The starting design is a 69-residue, three-helix minibinder lying against a largely helical surface of the terminase small subunit from Paenibacillaceae. Every structure and binding effect described here is computed, not measured.

Target: MALTDKQMNFVNEYMKDMNGTAAYLRAGYKCTEEAARRAASRLLTNVDVMSEIGQRTDKMQEESGMSVQWVLDQYKEIIETNLKADPAVAKGALDSVAKHFGMFKDRTEIDLKVSKKLEEFFS

Starting binder: SEAEEGLEMFESIVKALAEGLPLEQARKAVMYLLFAFMKVFLKKGLLTPDVVERLNDIEQKYLKKKEAQ

A model of the two together, with the target as the first chain:
């Protein structure tokens, strides 16, 4: 089904800053900020709303050359660099992954496990 | 749960991006990441208002902290 005028207004505002609560209020819904937070979150689960946002995001990726893969490559580079330079930052990232895989002593195995886990999630 | 695993991965990546990239690059990287995770959650039937709120809270936690520096 097509988006309503208010749903389209929400998408237009959402694309400005990816702030669902503020976008909901700017789209003309009269409510408290707390109510807007929940209502915006409900709107973002709507298939038609997500489809419209998806089409706009696809055009942004075409125009900018940035992609989810570029983001994931940046993440992997940061983790690899930080294991050598700042173990506290790398430990935070590794602790999240280690919860489900246990700690690996081989750096290559850690990098492979993180990459494969991300591929499975995105598959 | 699968939703909790996805949220933990999202947070780990967002934290690293916010701490490891200049502010403007971090904003763009997190934006693309957020939408990618929402699309995967939607495809898997896991995108609920609670999950959306959690994703937004994670994003704001690290980006707002970086903006204040």

Binder helix 2 runs through the middle of the interface, meeting hydrophobic target residues such as Met50, Val71, Phe121 and Phe122. Helix 1 rests on the target's Tyr75 and Leu118, while helix 3 brings acidic side chains to its Arg37 and Arg38. Each mutant is built on and compared with the reference, the best design so far. Mutations are always in the binder, and the partners they touch belong to the target.

The first mutant combines Glu8Ser, Met38Ile and Val52His. Glu8 bonds to target Lys99 and His100, Met38 touches Met50, and Val52 sits against Ser41 and Leu44. The set is predicted to destabilize the complex. Ser8 has no steady partner, Ile38 only grazes target Tyr14, and His52 hydrogen-bonds to Tyr14 and the Met18 backbone. The binder shifts and loses contacts with target Arg42 and Thr45, which may outweigh the new bonds.

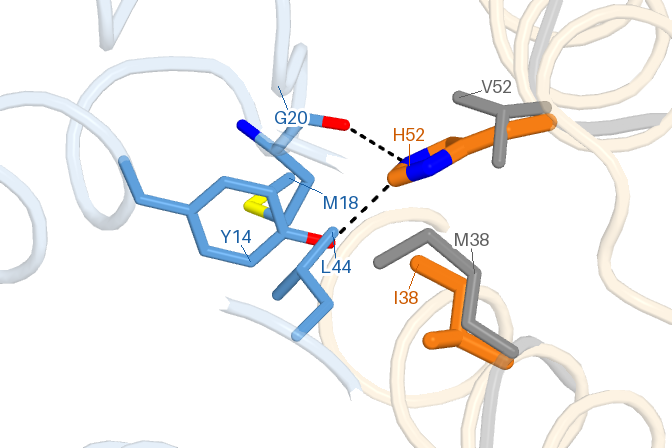
Val52His and Met38Ile near target Tyr14, Met18 and Leu44, with the old binder laid onto the new pose; old side chains are gray, new ones orange and target residues blue. Only one of the repeated predictions is pictured each time, with dashes for its possible hydrogen bonds; the text goes by what most predictions agree on, which may be fewer bonds.

Gly20Tyr puts a ring on helix 1 where glycine just reaches target Ile78. Predicted stability is essentially unchanged. The tyrosine contacts Ile78 and hydrogen-bonds to Asn82, but binder Leu21 lets go of Ile78, so this looks like an even trade.

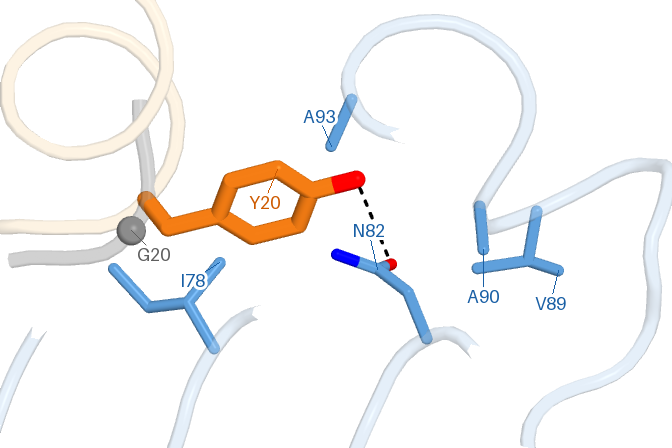
Gly20Tyr beside target Ile78 and Asn82.

Gln25Thr and Val40Ala alter helix 2, where Gln25 has no regular partner and Val40 meets target Phe121 and Phe122. The pair is predicted to stabilize the complex, and both enter the reference. Thr25 touches target Trp70, Ala40 keeps both phenylalanines, and binder Lys44 gains a hydrogen bond to the Phe121 backbone. A smaller residue may let the helix settle closer, though either mutation could be responsible.

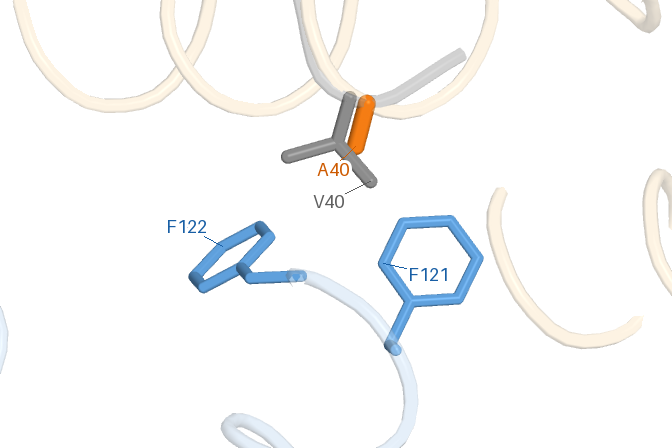
Val40Ala with target Phe121 and Phe122.

Phe37Met and Lys44Glu change the same patch: Phe37 lies against both target rings, and Lys44 holds Phe121. This mutant is predicted to destabilize the complex greatly. The pose moves, with Met37 now on target Ile110 and Glu44 paired with Lys113. Losing the aromatic packing is a plausible cause, but the charge reversal may contribute.

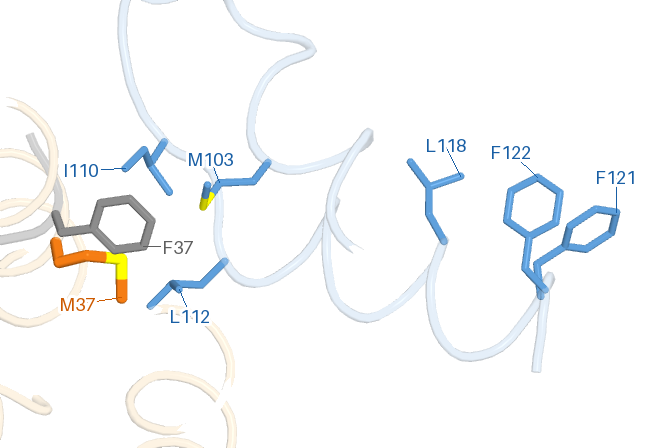
Phe37Met among target Ile110, Leu118, Phe121 and Phe122.

Tyr32Gly removes a helix 2 side chain that covers target Thr57, Gln61 and Met66 and hydrogen-bonds to Ser64. A large destabilization is predicted. The binder can no longer be placed reliably, so new contacts cannot be read. Glycine probably leaves a cavity and loosens the helix too.

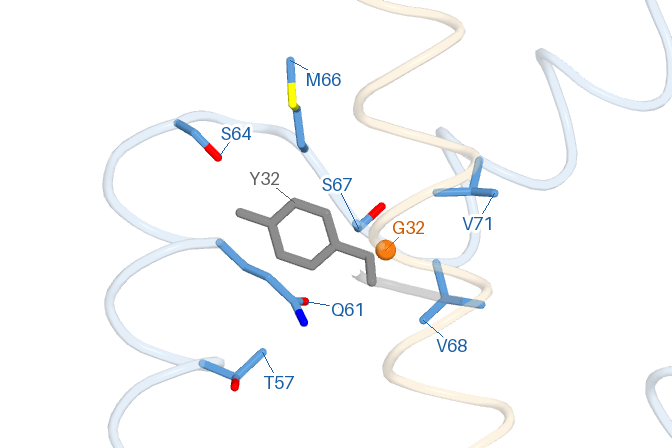
Tyr32Gly laid onto the reference pose, near target Thr57, Gln61, Ser64 and Met66.

Met38Phe exchanges the flexible side chain on target Met50 for a ring. It is predicted to destabilize the complex. Phe38 still reaches Met50, but helix 1 loses contacts with target Ser96 and His100, suggesting that the stiffer residue disturbs how the binder sits.

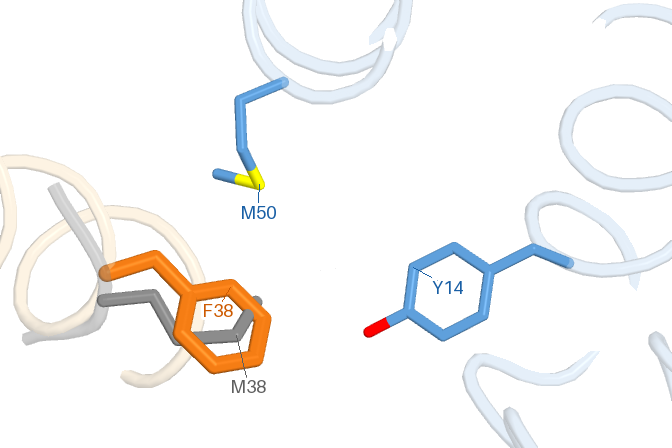
Met38Phe with target Tyr14 and Met50.

Ala29 nestles against target Trp70 and Val71, and Ala29Leu enlarges it. The prediction is a less stable complex. Leucine adds Met66 and Gln74 as partners, while binder Leu17 and Thr25 lose Val71 and Trp70, respectively. The extra bulk seems to prop its neighbors away.

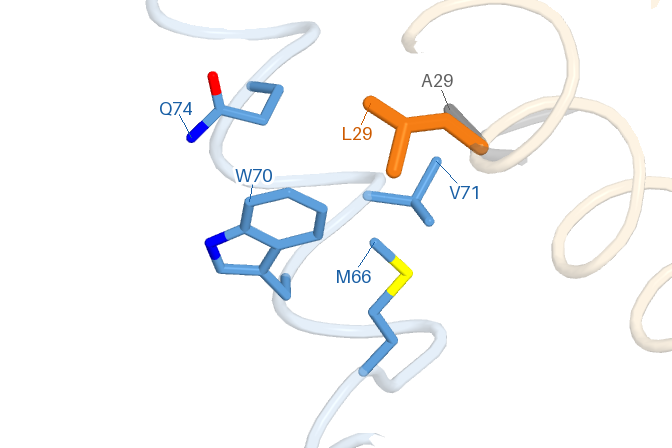
Ala29Leu among target Met66, Trp70, Val71 and Gln74.

Leu17Tyr replaces a helix 1 residue touching target Val71 and Tyr75. It is predicted to destabilize the complex severely. The tyrosine adds Gln74, Ile78 and a hydrogen bond to the Val71 backbone, yet contacts elsewhere with target Trp70, Lys99 and His100 disappear. The ring is probably too large to fit without displacing other parts of the interface.

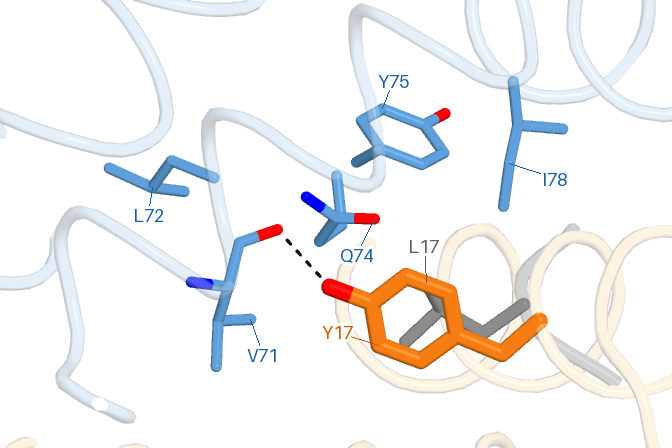
Leu17Tyr against target Val71, Gln74, Tyr75 and Ile78.

Ala40Lys, Leu47Ala and Glu53Tyr come together. Ala40 faces the target's phenylalanine pair, loop residue Leu47 touches Thr45, and Glu53 forms salt bridges with Arg37 and Arg38. The combination is predicted to destabilize the complex. Lys40 finds no lasting partner, Ala47 hardly reaches Thr45, and Tyr53 simply leans on Arg37. Lost hydrophobic packing may be the cost, although the three effects cannot be separated here.

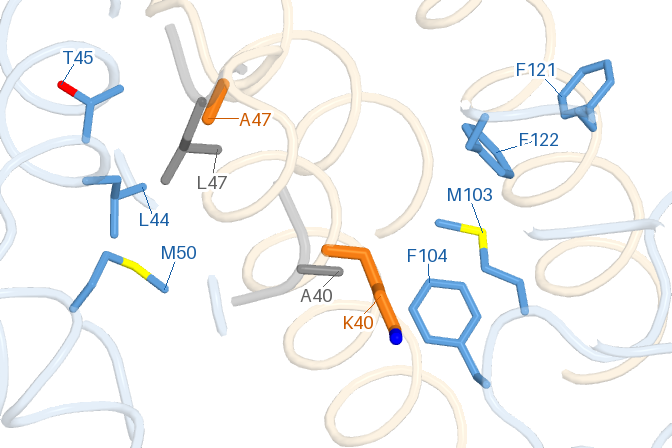
Ala40Lys and Leu47Ala with target Thr45, Phe121 and Phe122.

Lys28Leu and Lys39Arg replace lysines that rest on target Met66 and brush Met50, respectively. The complex is predicted to be about as stable as before. Leu28 keeps Met66 and Arg39 pairs with Asp58, a gain perhaps offset by helix 1 losing contacts with target Lys117 and His100.

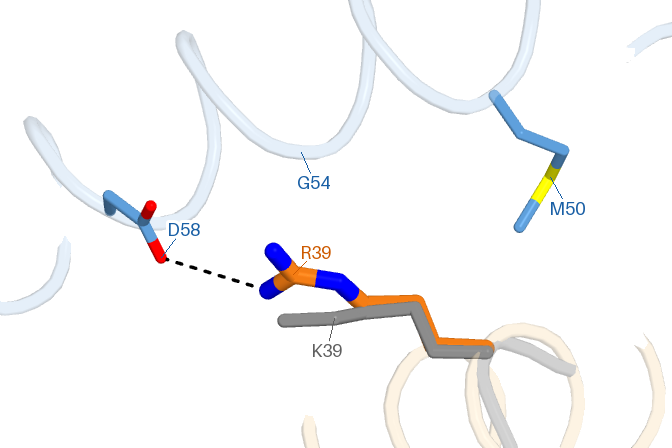
Lys39Arg near target Met50, Gly54 and Asp58.

Glu59Ala trims a helix 3 residue that only skims target Met18. It is predicted to stabilize the complex and is carried forward. Alanine makes just as little contact, but binder Tyr32, Leu34 and Phe35 pick up target Met60, Met18 and Tyr14, respectively. Removing a charge beside this hydrophobic patch may help indirectly.

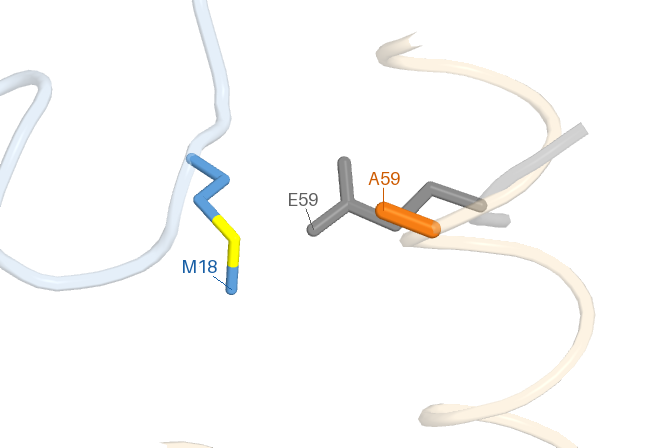
Glu59Ala beside target Met18.

Glu8Met changes a glutamate that has no steady partner in this reference. Predicted stability stays about level. Met8 touches target His100, while helix 3 loses its salt bridges to Arg38; these changes may cancel or simply matter little.

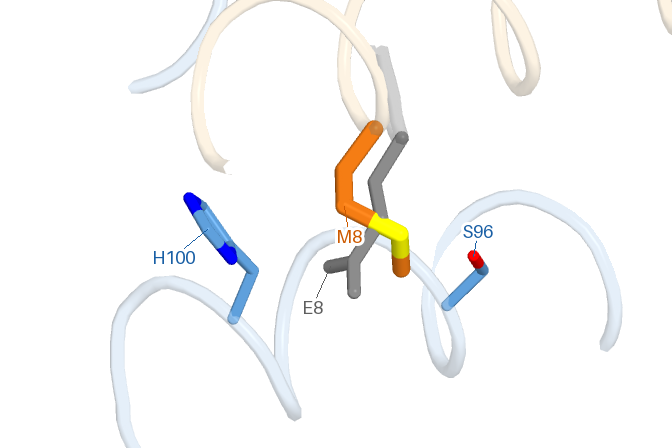
Glu8Met near target Ser96 and His100.

Glu5Gln removes the charge paired with target Lys117, and Val52Glu adds one where valine meets Ser41 and Leu44. Together they are predicted to destabilize the complex strongly. Gln5 only grazes target His100, and Glu52 keeps both partners while hydrogen-bonding to Ser41. Partly burying a carboxylate beside leucine is probably costly, though the lost salt bridge could also count.

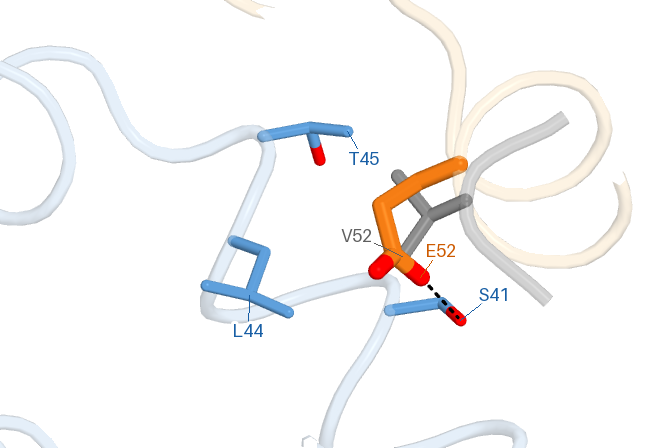
Val52Glu with target Ser41, Leu44 and Thr45.

In the mutant with Lys43Thr and Lys44Met, the first lysine has no consistent contact and the second lies along target Phe121. No appreciable change in stability is predicted. Thr43 remains free and Met44 keeps Phe121, presumably doing what the hydrocarbon part of lysine does.

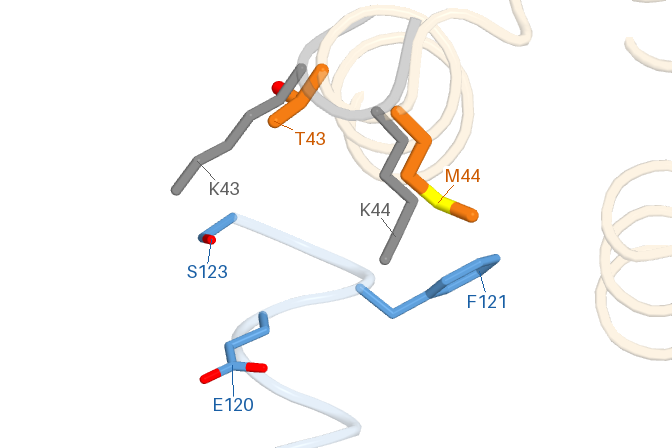
Lys44Met and Lys43Thr near target Glu120, Phe121 and Ser123.

Next come Tyr32Ile, Phe35Tyr and Asn56His. Tyr32 spans target Thr57, Met60, Gln61, Ser64 and Met66; Phe35 touches Tyr14, Met15 and Ile53; Asn56 hydrogen-bonds to Tyr14. The trio is predicted to stabilize the complex and becomes the reference. Ile32 gives up the Ser64 hydrogen bond but reaches Val68 and Val71, Tyr35 lies across Met50, Ile53, Gly54 and Thr57, and His56 retains the Tyr14 bond. Better hydrophobic packing is a reasonable explanation, with no single mutation isolated.

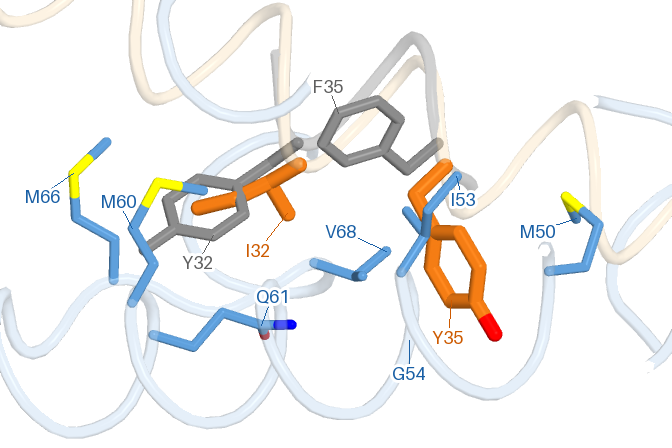
Tyr32Ile and Phe35Tyr among target Met50, Ile53, Met60, Met66 and Val68.

Gly20Leu, Phe37Trp and Met38Tyr enlarge residues that, in turn, graze target Ile78, meet the phenylalanine pair and touch Met50. They are predicted to destabilize the complex. All keep their partners and Trp37 adds Leu118, but binder Glu5, Ile13 and Leu34 lose target Lys117, Leu118 and Met18, respectively. Crowding seems likely, consistent with Met38Phe.

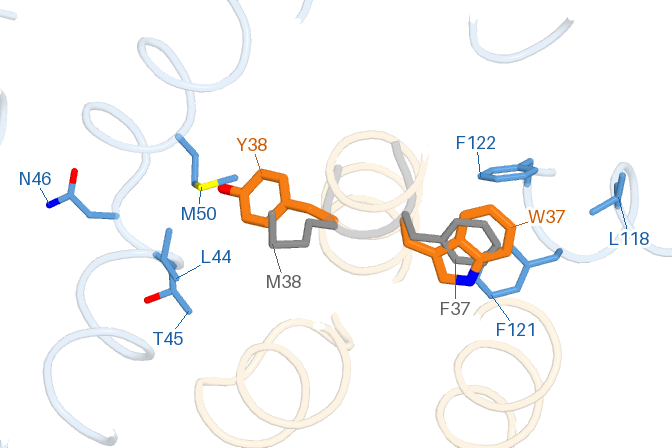
Phe37Trp and Met38Tyr with target Met50, Leu118, Phe121 and Phe122.

Glu53Tyr now appears alone, replacing a glutamate that touches target Ser41 and pairs with Arg37. Its predicted effect is roughly neutral. Tyr53 rests on Arg37, which also loses its salt bridge to binder Asp57. These charge pairs appear dispensable, hinting that the earlier triple mutant suffers more from Ala40Lys or Leu47Ala.

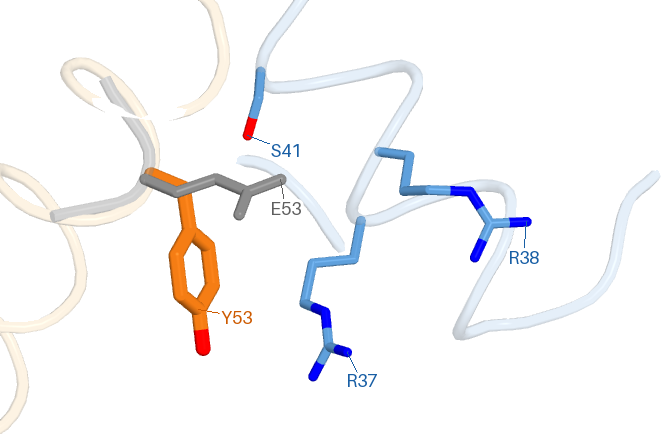
Glu53Tyr beside target Arg37, Arg38 and Ser41.

Val30Tyr places a ring where valine touches target Met18. It is predicted to leave stability much as it is. Tyr30 keeps the same partner, so there seems to be room for bulk but little reward.

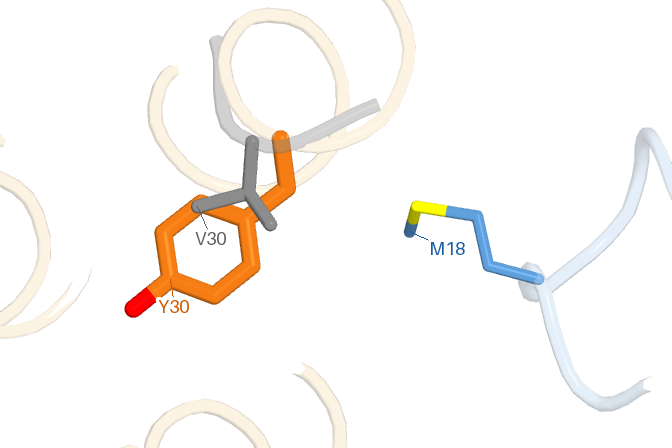
Val30Tyr against target Met18.

Lys15Arg alters a helix 1 residue with no persistent target contact. The complex is predicted to be neither stabilized nor destabilized appreciably. Arg15 approaches the like charge of target Arg107, with any repulsion perhaps softened by solvent.

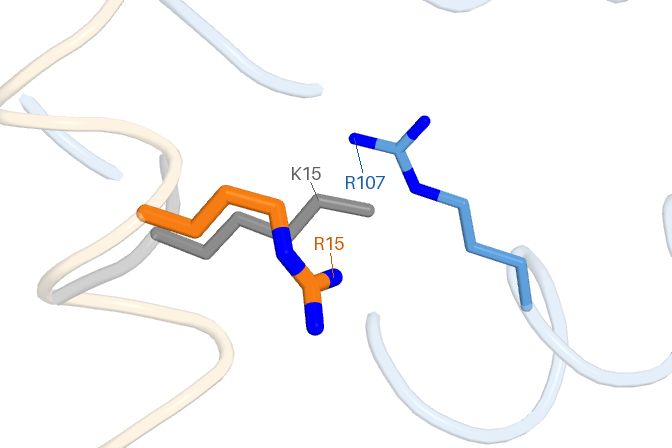
Lys15Arg near target Arg107.

The best design carries Gln25Thr, Tyr32Ile, Phe35Tyr, Val40Ala, Asn56His and Glu59Ala. It is predicted to form a far more stable complex than the starting binder, with a confidently modelled interface.

Best design: SEAEEGLEMFESIVKALAEGLPLETARKAVMILLYAFMKAFLKKGLLTPDVVERLHDIAQKYLKKKEAQ

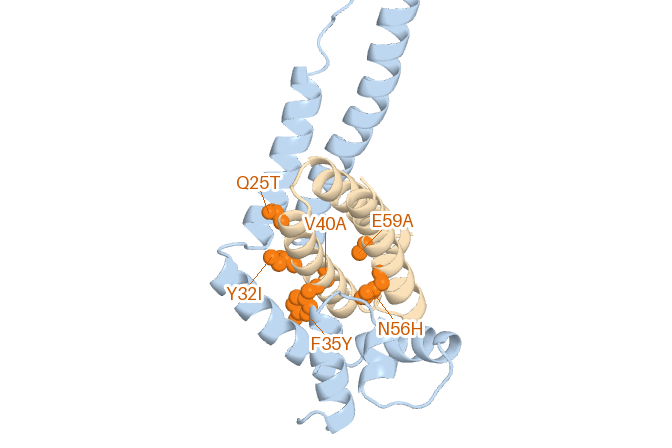
The whole final complex, with the target pale blue, the binder pale orange and side chains that differ from the start as orange spheres.

Against this target, the predictions favor a closely fitted hydrophobic face on binder helix 2. Position 32 needs a substantial side chain, with isoleucine in the best design alongside Tyr35 and His56. Phenylalanine at 37 and alanine at 40 suit target Phe121 and Phe122, and valine at 52 suits Ser41 and Leu44, although all these preferences come from combined mutations. Single mutations support leucine at binder position 17, alanine at 29, flexible methionine at 38, and alanine over glutamate at 59.

The predictions argue against glycine at binder position 32, extra bulk at 17, 29 or 38, and, less certainly, charge at 40 or a larger polar residue at 52. Peripheral positions such as 15, 20, 30, 43 and 53 tolerate the substitutions tried without clear gain. An added contact or salt bridge appears to be worth little if it unsettles the packing around it.